Q: What are the two proteins, and how does the starting design sit?

A: The target is a hydrogenase maturation protease from the Bacteroidota/Chlorobiota group, and the binder is an 80-residue minibinder. All structures and binding effects here are computed, not measured.

Target: MMIDQKNTTLVLGLGNDILGDDAIGLLAAREIKNKFPDKVDVVEAAVSGFEIMEILEGYESVLLLDAVVTKLHPPGSILELSKEQFENVVAISPHYMGLPDVFRYAEKMKIPFPKQIRIIAMEIEPPYEIIEGLSEPVQKSLPKFIEKGSSILSELLHNNSTK

Starting binder: MTEEEKRRILAEVRRYLDRLQEEFFEEMEAQEPVPLTLRDGTEVDVYYNRFGLPFASKEDIREHIAREFRAAERMVARRN

Backbone model:
Amino acid sequence: MMIDQKNTTLVLGLGNDILGDDAIGLLAAREIKNKFPDKVDVVEAAVSGFEIMEILEGYESVLLLDAVVTKLHPPGSILELSKEQFENVVAISPHYMGLPDVFRYAEKMKIPFPKQIRIIAMEIEPPYEIIEGLSEPVQKSLPKFIEKGSSILSELLHNNSTK
Amino acid sequence: MTEEEKRRILAEVRRYLDRLQEEFFEEMEAQEPVPLTLRDGTEVDVYYNRFGLPFASKEDIREHIAREFRAAERMVARRN
């Protein structure tokens, strides 16, 4: 279904709210929506690959909120990923990629990319249960994740206004 | 973009997604299932692909791939 775009800045929360800690991007997006009424579009989605590219189309600035499984950091650790890291750590994010060639085909399809993409993710354990609710370390880190996302979003909104 | 270019690019995407689907089938067949506990305590067997996505069956994989192709179709249809 097409997004009814009202702003040029998007917050995209990725995840699945019946897979425990995999809901972190969705929950953070909901809270950020409350903090920035009418200034950004906020989307929660359980999609990957080309479906993500379709959501991004038409936005100038994007904040992605996701979970990752790197096994390099304790659960609850907050990471900012570069575009290159996000493209190269497909097996780390259960939602963004399953399609490492997606950017190549998006380029061939001449899909415009947003001018600014910022990505934050929280380290989680792989979700082995269909369950609602966050593990304790992830729950404890959620306020900091929202704070970091909000700070980045403020930067994106400021950068748009200086043009 | 001409209609011929659109058809050519979608054919390339179709071939890519067909290959990826076969890879996911192979990954599912090469591993033991992992029980996923439902809220009521019952267990269902799922298989994780190399990207951490859980699938219960080949039909789930086919549906995932079909959604990806439809997204590509929509995006290409909107190109000038």

The binder's two helices lie against a largely hydrophobic target patch that includes F50, Y105 and M109. Arginines in and just after the second helix pair with target E51, E54 and E57, while the first strand runs along target Y128 to I130. This design is the first template, the running best against which a candidate is compared.

Q: What do the binder mutations I9D, in the first helix, and R50V, in a loop, do?

A: The candidate is predicted to bind much more weakly, with no reliable pose. I9 rests on target K108 and M109, whereas R50 only grazes target A91. Replacing a hydrophobic contact with a charge is the likelier cause, though neither mutation appears alone.

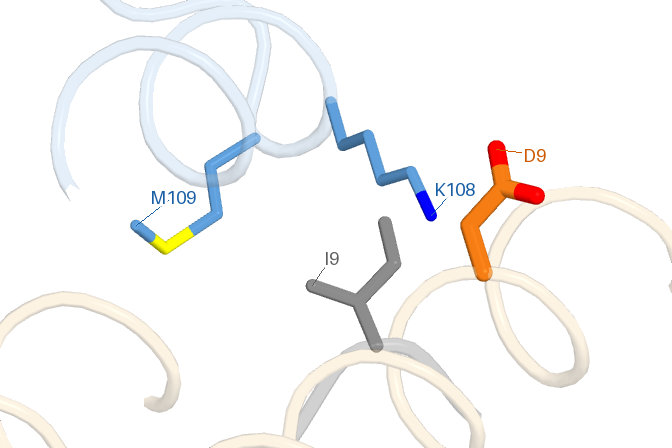
I9D, overlaid on the template's pose near target K108 and M109, with the old side chain gray, the new one orange and target residues blue. Only one of the repeated predictions is pictured each time, with dashes for its possible hydrogen bonds; the text follows the consensus of the predictions, so the two can differ.

Q: What about Y16K in the first helix, R50W, and M75K in the second helix?

A: Predicted binding is far weaker, and no dependable pose emerges. In the template, Y16 lies against target L99, D101 and Y105, and M75 against target F50, M53, E54 and I111. Lysine probably suits neither largely nonpolar site, despite the nearby acids.

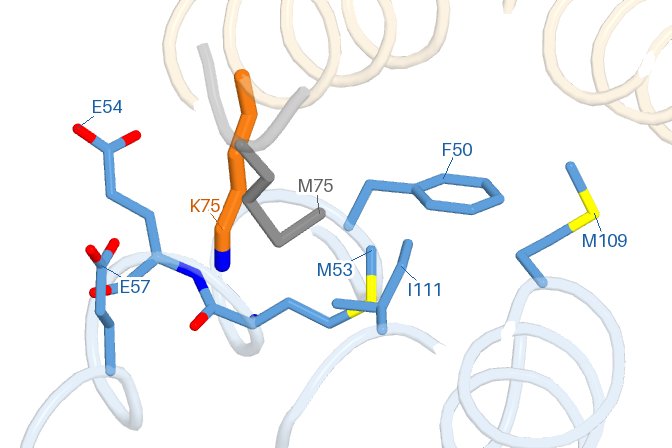
M75K near target F50, M53, E54 and I111.

Q: And F51K in the loop, with L53M in the third strand?

A: Predicted binding is about the same, so the template stays. F51 sits on target G98, while lysine only brushes that region. Position 53 trades target P94 for M97, and binder T37 loses its backbone hydrogen bond to target I130. Gains and losses may cancel.

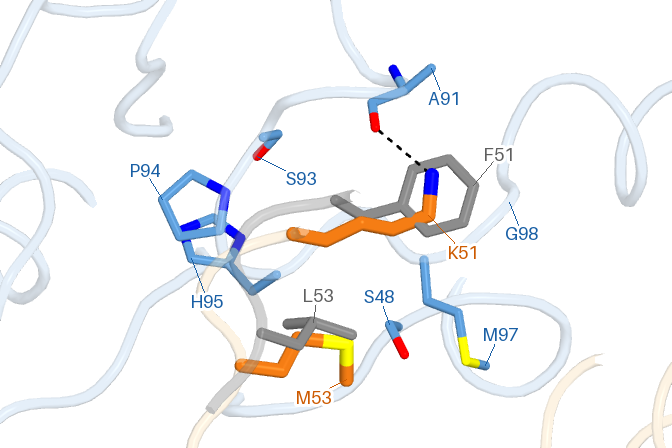
F51K and L53M near target P94, M97 and G98.

Q: How does F51Y fare with E68Q, in the second helix?

A: This candidate is predicted to bind more tightly and becomes the template. E68 sits close to target E51, a like charge. Neutral glutamine hydrogen-bonds to that glutamate, keeps the bond to the target's F50 backbone and touches M97. Binder Y51 now contacts target A91 and M97. Relieving the repulsion plausibly helps, but the tyrosine may contribute too.

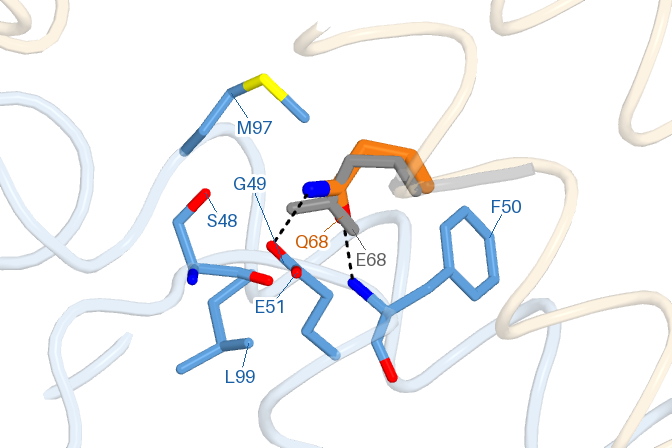
E68Q near target S48, F50, E51 and M97.

Q: What happens with Y16L and Q68V?

A: The pair is predicted to bind much more weakly. Y16 spans target F50, D101 and Y105, but leucine reaches only Y105. Valine touches target F50 yet cannot make glutamine's side-chain hydrogen bonds. Either loss could matter.

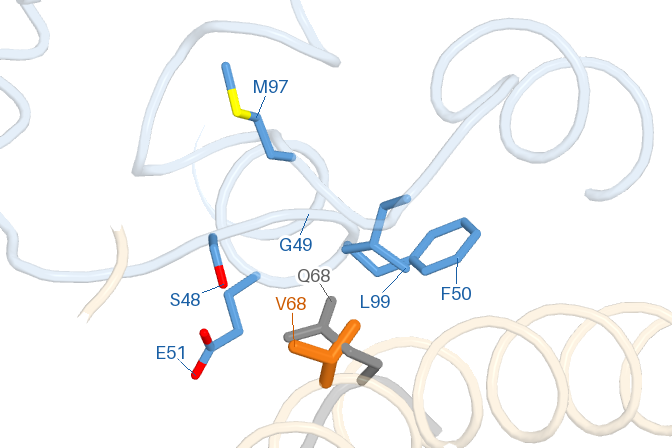
Q68V near target F50, E51 and M97.

Q: What of Y51F, with A72L and R74S in the second helix?

A: The prediction is weaker binding. Phenylalanine keeps target M97 but loses A91, and leucine adds target M109 to alanine's contact with F50. Serine hydrogen-bonds to target E54, but the salt bridges from binder R74 and R78 to that residue both disappear, which may explain the drop.

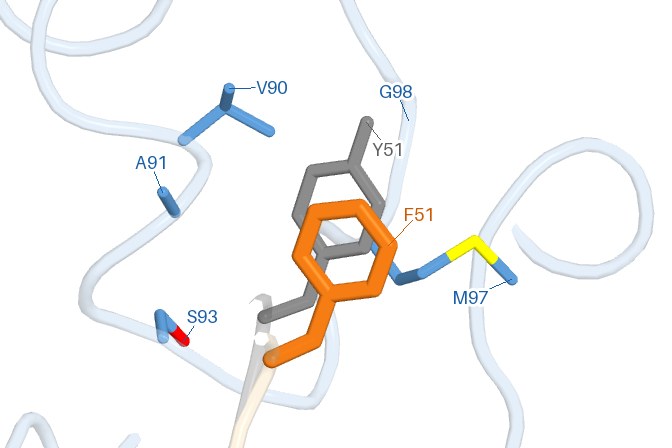
Y51F near target A91 and M97.

Q: And G52L in the third strand, with A71S in the second helix?

A: Predicted binding is essentially unchanged, and neither mutation is kept. Leucine, like glycine, hardly meets the target. Serine preserves alanine's contacts with target F50 and E51 and adds a hydrogen bond to E54, while binder L36 and R39 each lose a contact. A small polar residue seems tolerable at 71.

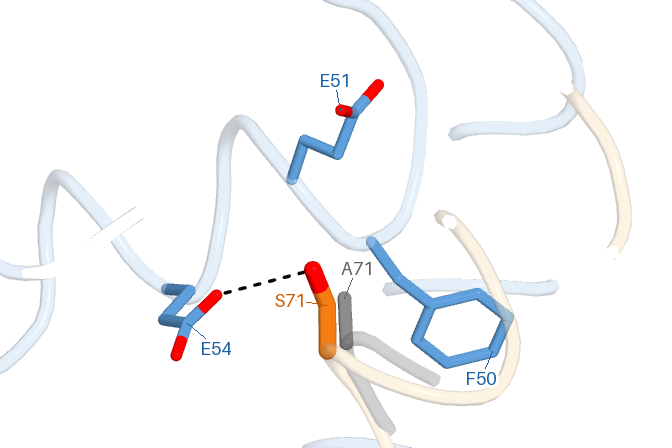
A71S near target F50, E51 and E54.

Q: What do Y16I and A71R give?

A: They give a candidate predicted to bind far more weakly, without a trustworthy pose. Isoleucine removes the ring lying on target F50 and Y105, and arginine may be too bulky where alanine meets target F50 and E51.

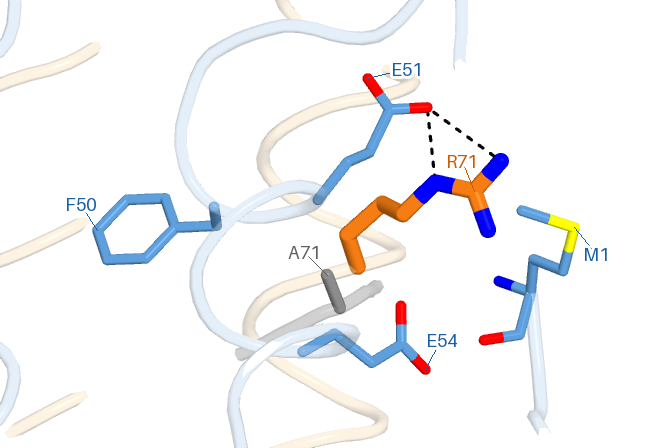
A71R near target F50, E51 and E54.

Q: How about I9M and A72G?

A: Binding is predicted to be much weaker, and the pose is uncertain. Methionine may fit target K108 and M109 less well than isoleucine. Glycine removes the methyl group touching target F50 and tends to destabilize helices. Their effects cannot be separated.

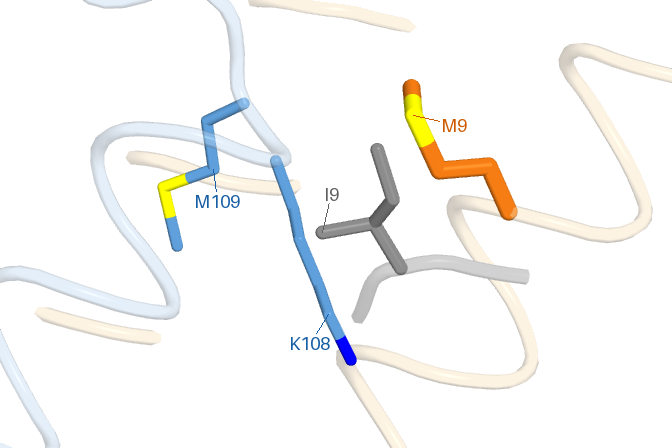
I9M, overlaid on the template's pose near target K108 and M109.

Q: What comes of Y16W, L53Q and, in the second helix, H64L?

A: The candidate is predicted to bind more tightly, and all three enter the template. Tryptophan keeps tyrosine's partners and adds target G98 and V102. Glutamine retains leucine's contacts with target P94 and M97, while hydrogen-bonding to S48 and the P94 backbone. L64 stays on target M97 but gives up histidine's bond to S48. In effect, position 53 takes over that polar role, though no single mutation can be credited.

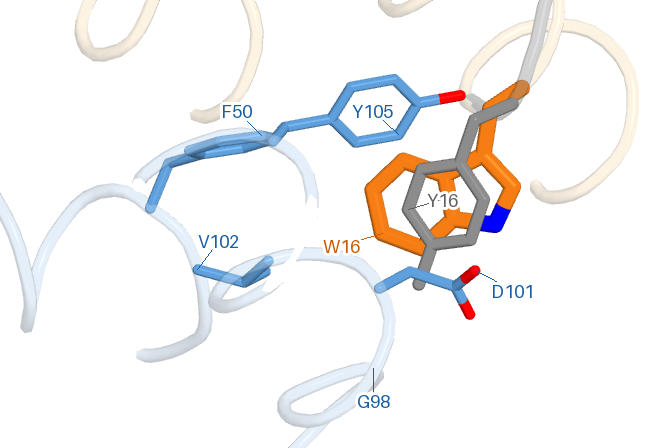
Y16W near target F50, G98, D101, V102 and Y105.

Q: And R50F with R79H, near the binder's C-terminus?

A: This pair is predicted to bind more weakly. Phenylalanine makes fuller contact with target A91, and histidine touches target I111 and P112. However, R79's salt bridge to target E57 is gone, as is binder M75's contact with target I111. Those losses probably outweigh the gains.

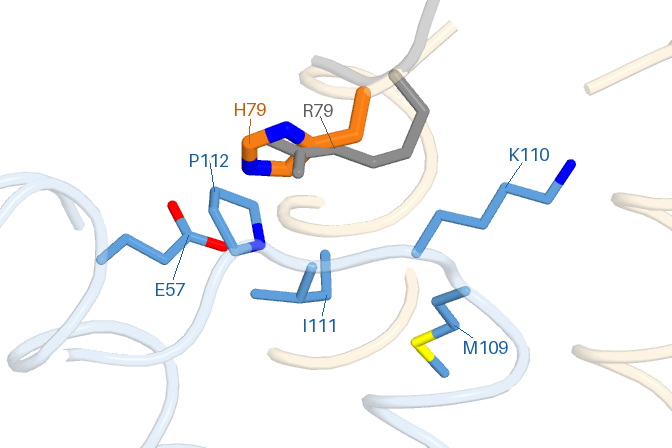
R79H near target E57, I111 and P112.

Q: What about R39P, in the loop after the first strand, with M75D and R79I?

A: Much weaker binding is predicted. Proline and isoleucine find hydrophobic contacts but forfeit the salt bridges to target E132 and E57. Aspartate scarcely reaches the patch methionine covers, and brings negative charge near target E54. Each is a plausible cost.

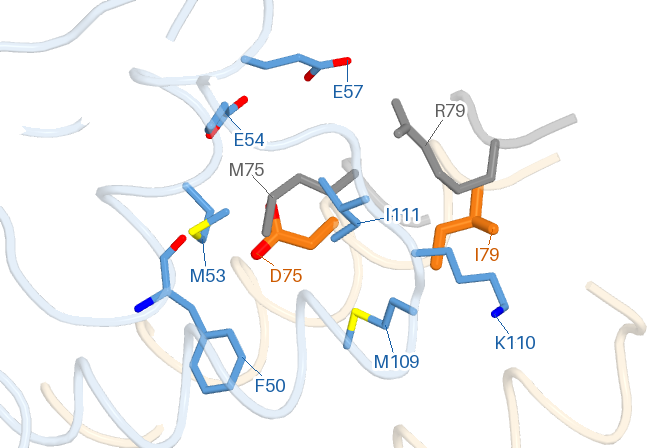
M75D and R79I near target F50, M53, E54, E57 and I111.

Q: How do L38V in the first strand, Q53P and A71I fare?

A: They are predicted to bind far more weakly, in a shifted pose. Valine loses leucine's contact with target I130, and proline loses glutamine's hydrogen bonds and packing. Isoleucine adds target E54 to alanine's partners, but its bulk may help displace the binder.

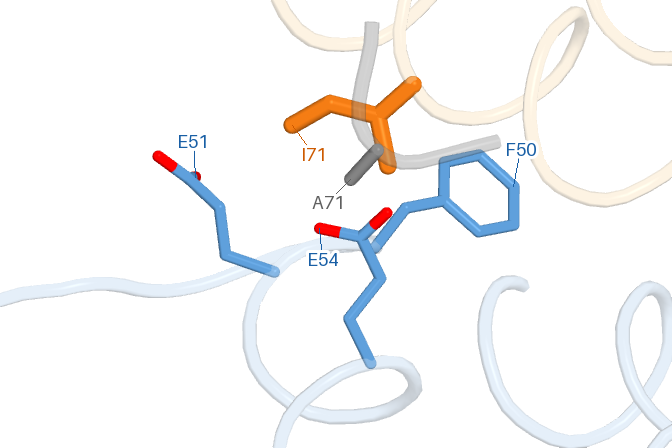
A71I near target F50, E51 and E54.

Q: What do W16Y and Y51F do?

A: Predicted binding stays about level, and the template stands. Tyrosine gives up target G98 and V102 but hydrogen-bonds to D101. Phenylalanine keeps target M97 and adds V90. Either ring seems acceptable at each position, so the earlier gain may owe more to Q53 or L64 than to tryptophan.

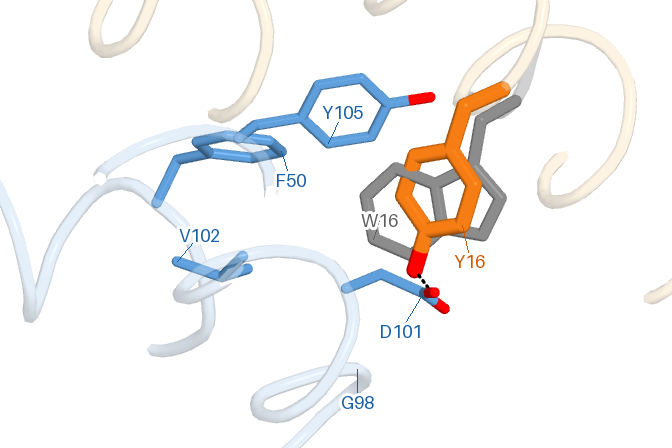
W16Y near target F50, G98, D101, V102 and Y105.

Q: And L64R, A72I and M75E?

A: The candidate is predicted to bind much more weakly, with no credible pose. Charges replace the nonpolar side chains on target M97 and on the F50, M53 and I111 patch, while isoleucine may crowd target F50. Any of them could be responsible.

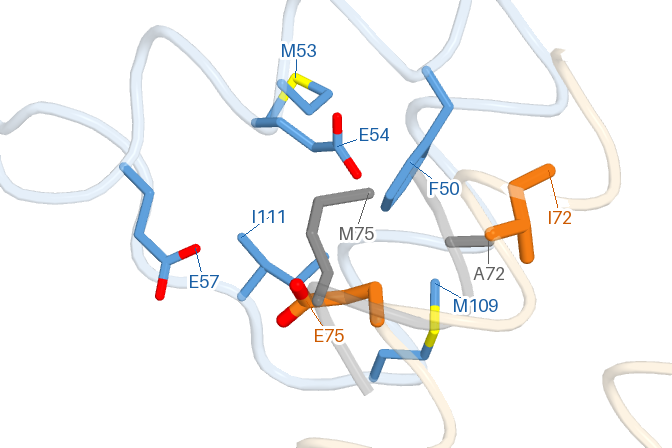
M75E and A72I near target F50, M53, E54 and M109.

Q: Which design is best overall?

A: The template carrying Y16W, F51Y, L53Q, H64L and E68Q. It is predicted to bind much more tightly than the start, with a confidently modelled interface.

Final binder: MTEEEKRRILAEVRRWLDRLQEEFFEEMEAQEPVPLTLRDGTEVDVYYNRYGQPFASKEDIRELIARQFRAAERMVARRN

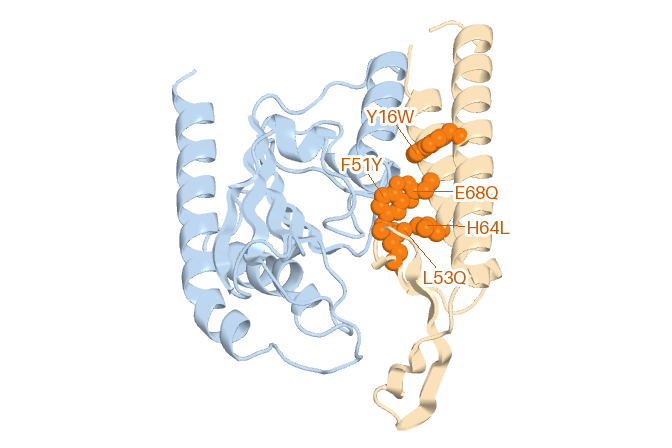
The final complex, with the target pale blue, the binder pale orange and the changed side chains as orange spheres.

Q: What does this target want from a binder?

A: The predictions favor a hydrophobic core around target F50 and Y105, with an aromatic ring at binder position 16, methionine at 75 and small residues at 71 and 72. Binder I9, L38 and L64 extend the packing to target M109, I130 and M97. Glutamines at 53 and 68 supply neutral hydrogen bonds around target S48 and E51, and arginines at 39, 67, 74, 78 and 79 meet the surrounding glutamates.

The candidates with weaker predicted binding argue against charges at 9, 16, 64 or 75, aliphatic residues at 16, bulk at 71 or 72, and giving up the salt bridges. Because the mutations come in groups, these preferences remain inferences.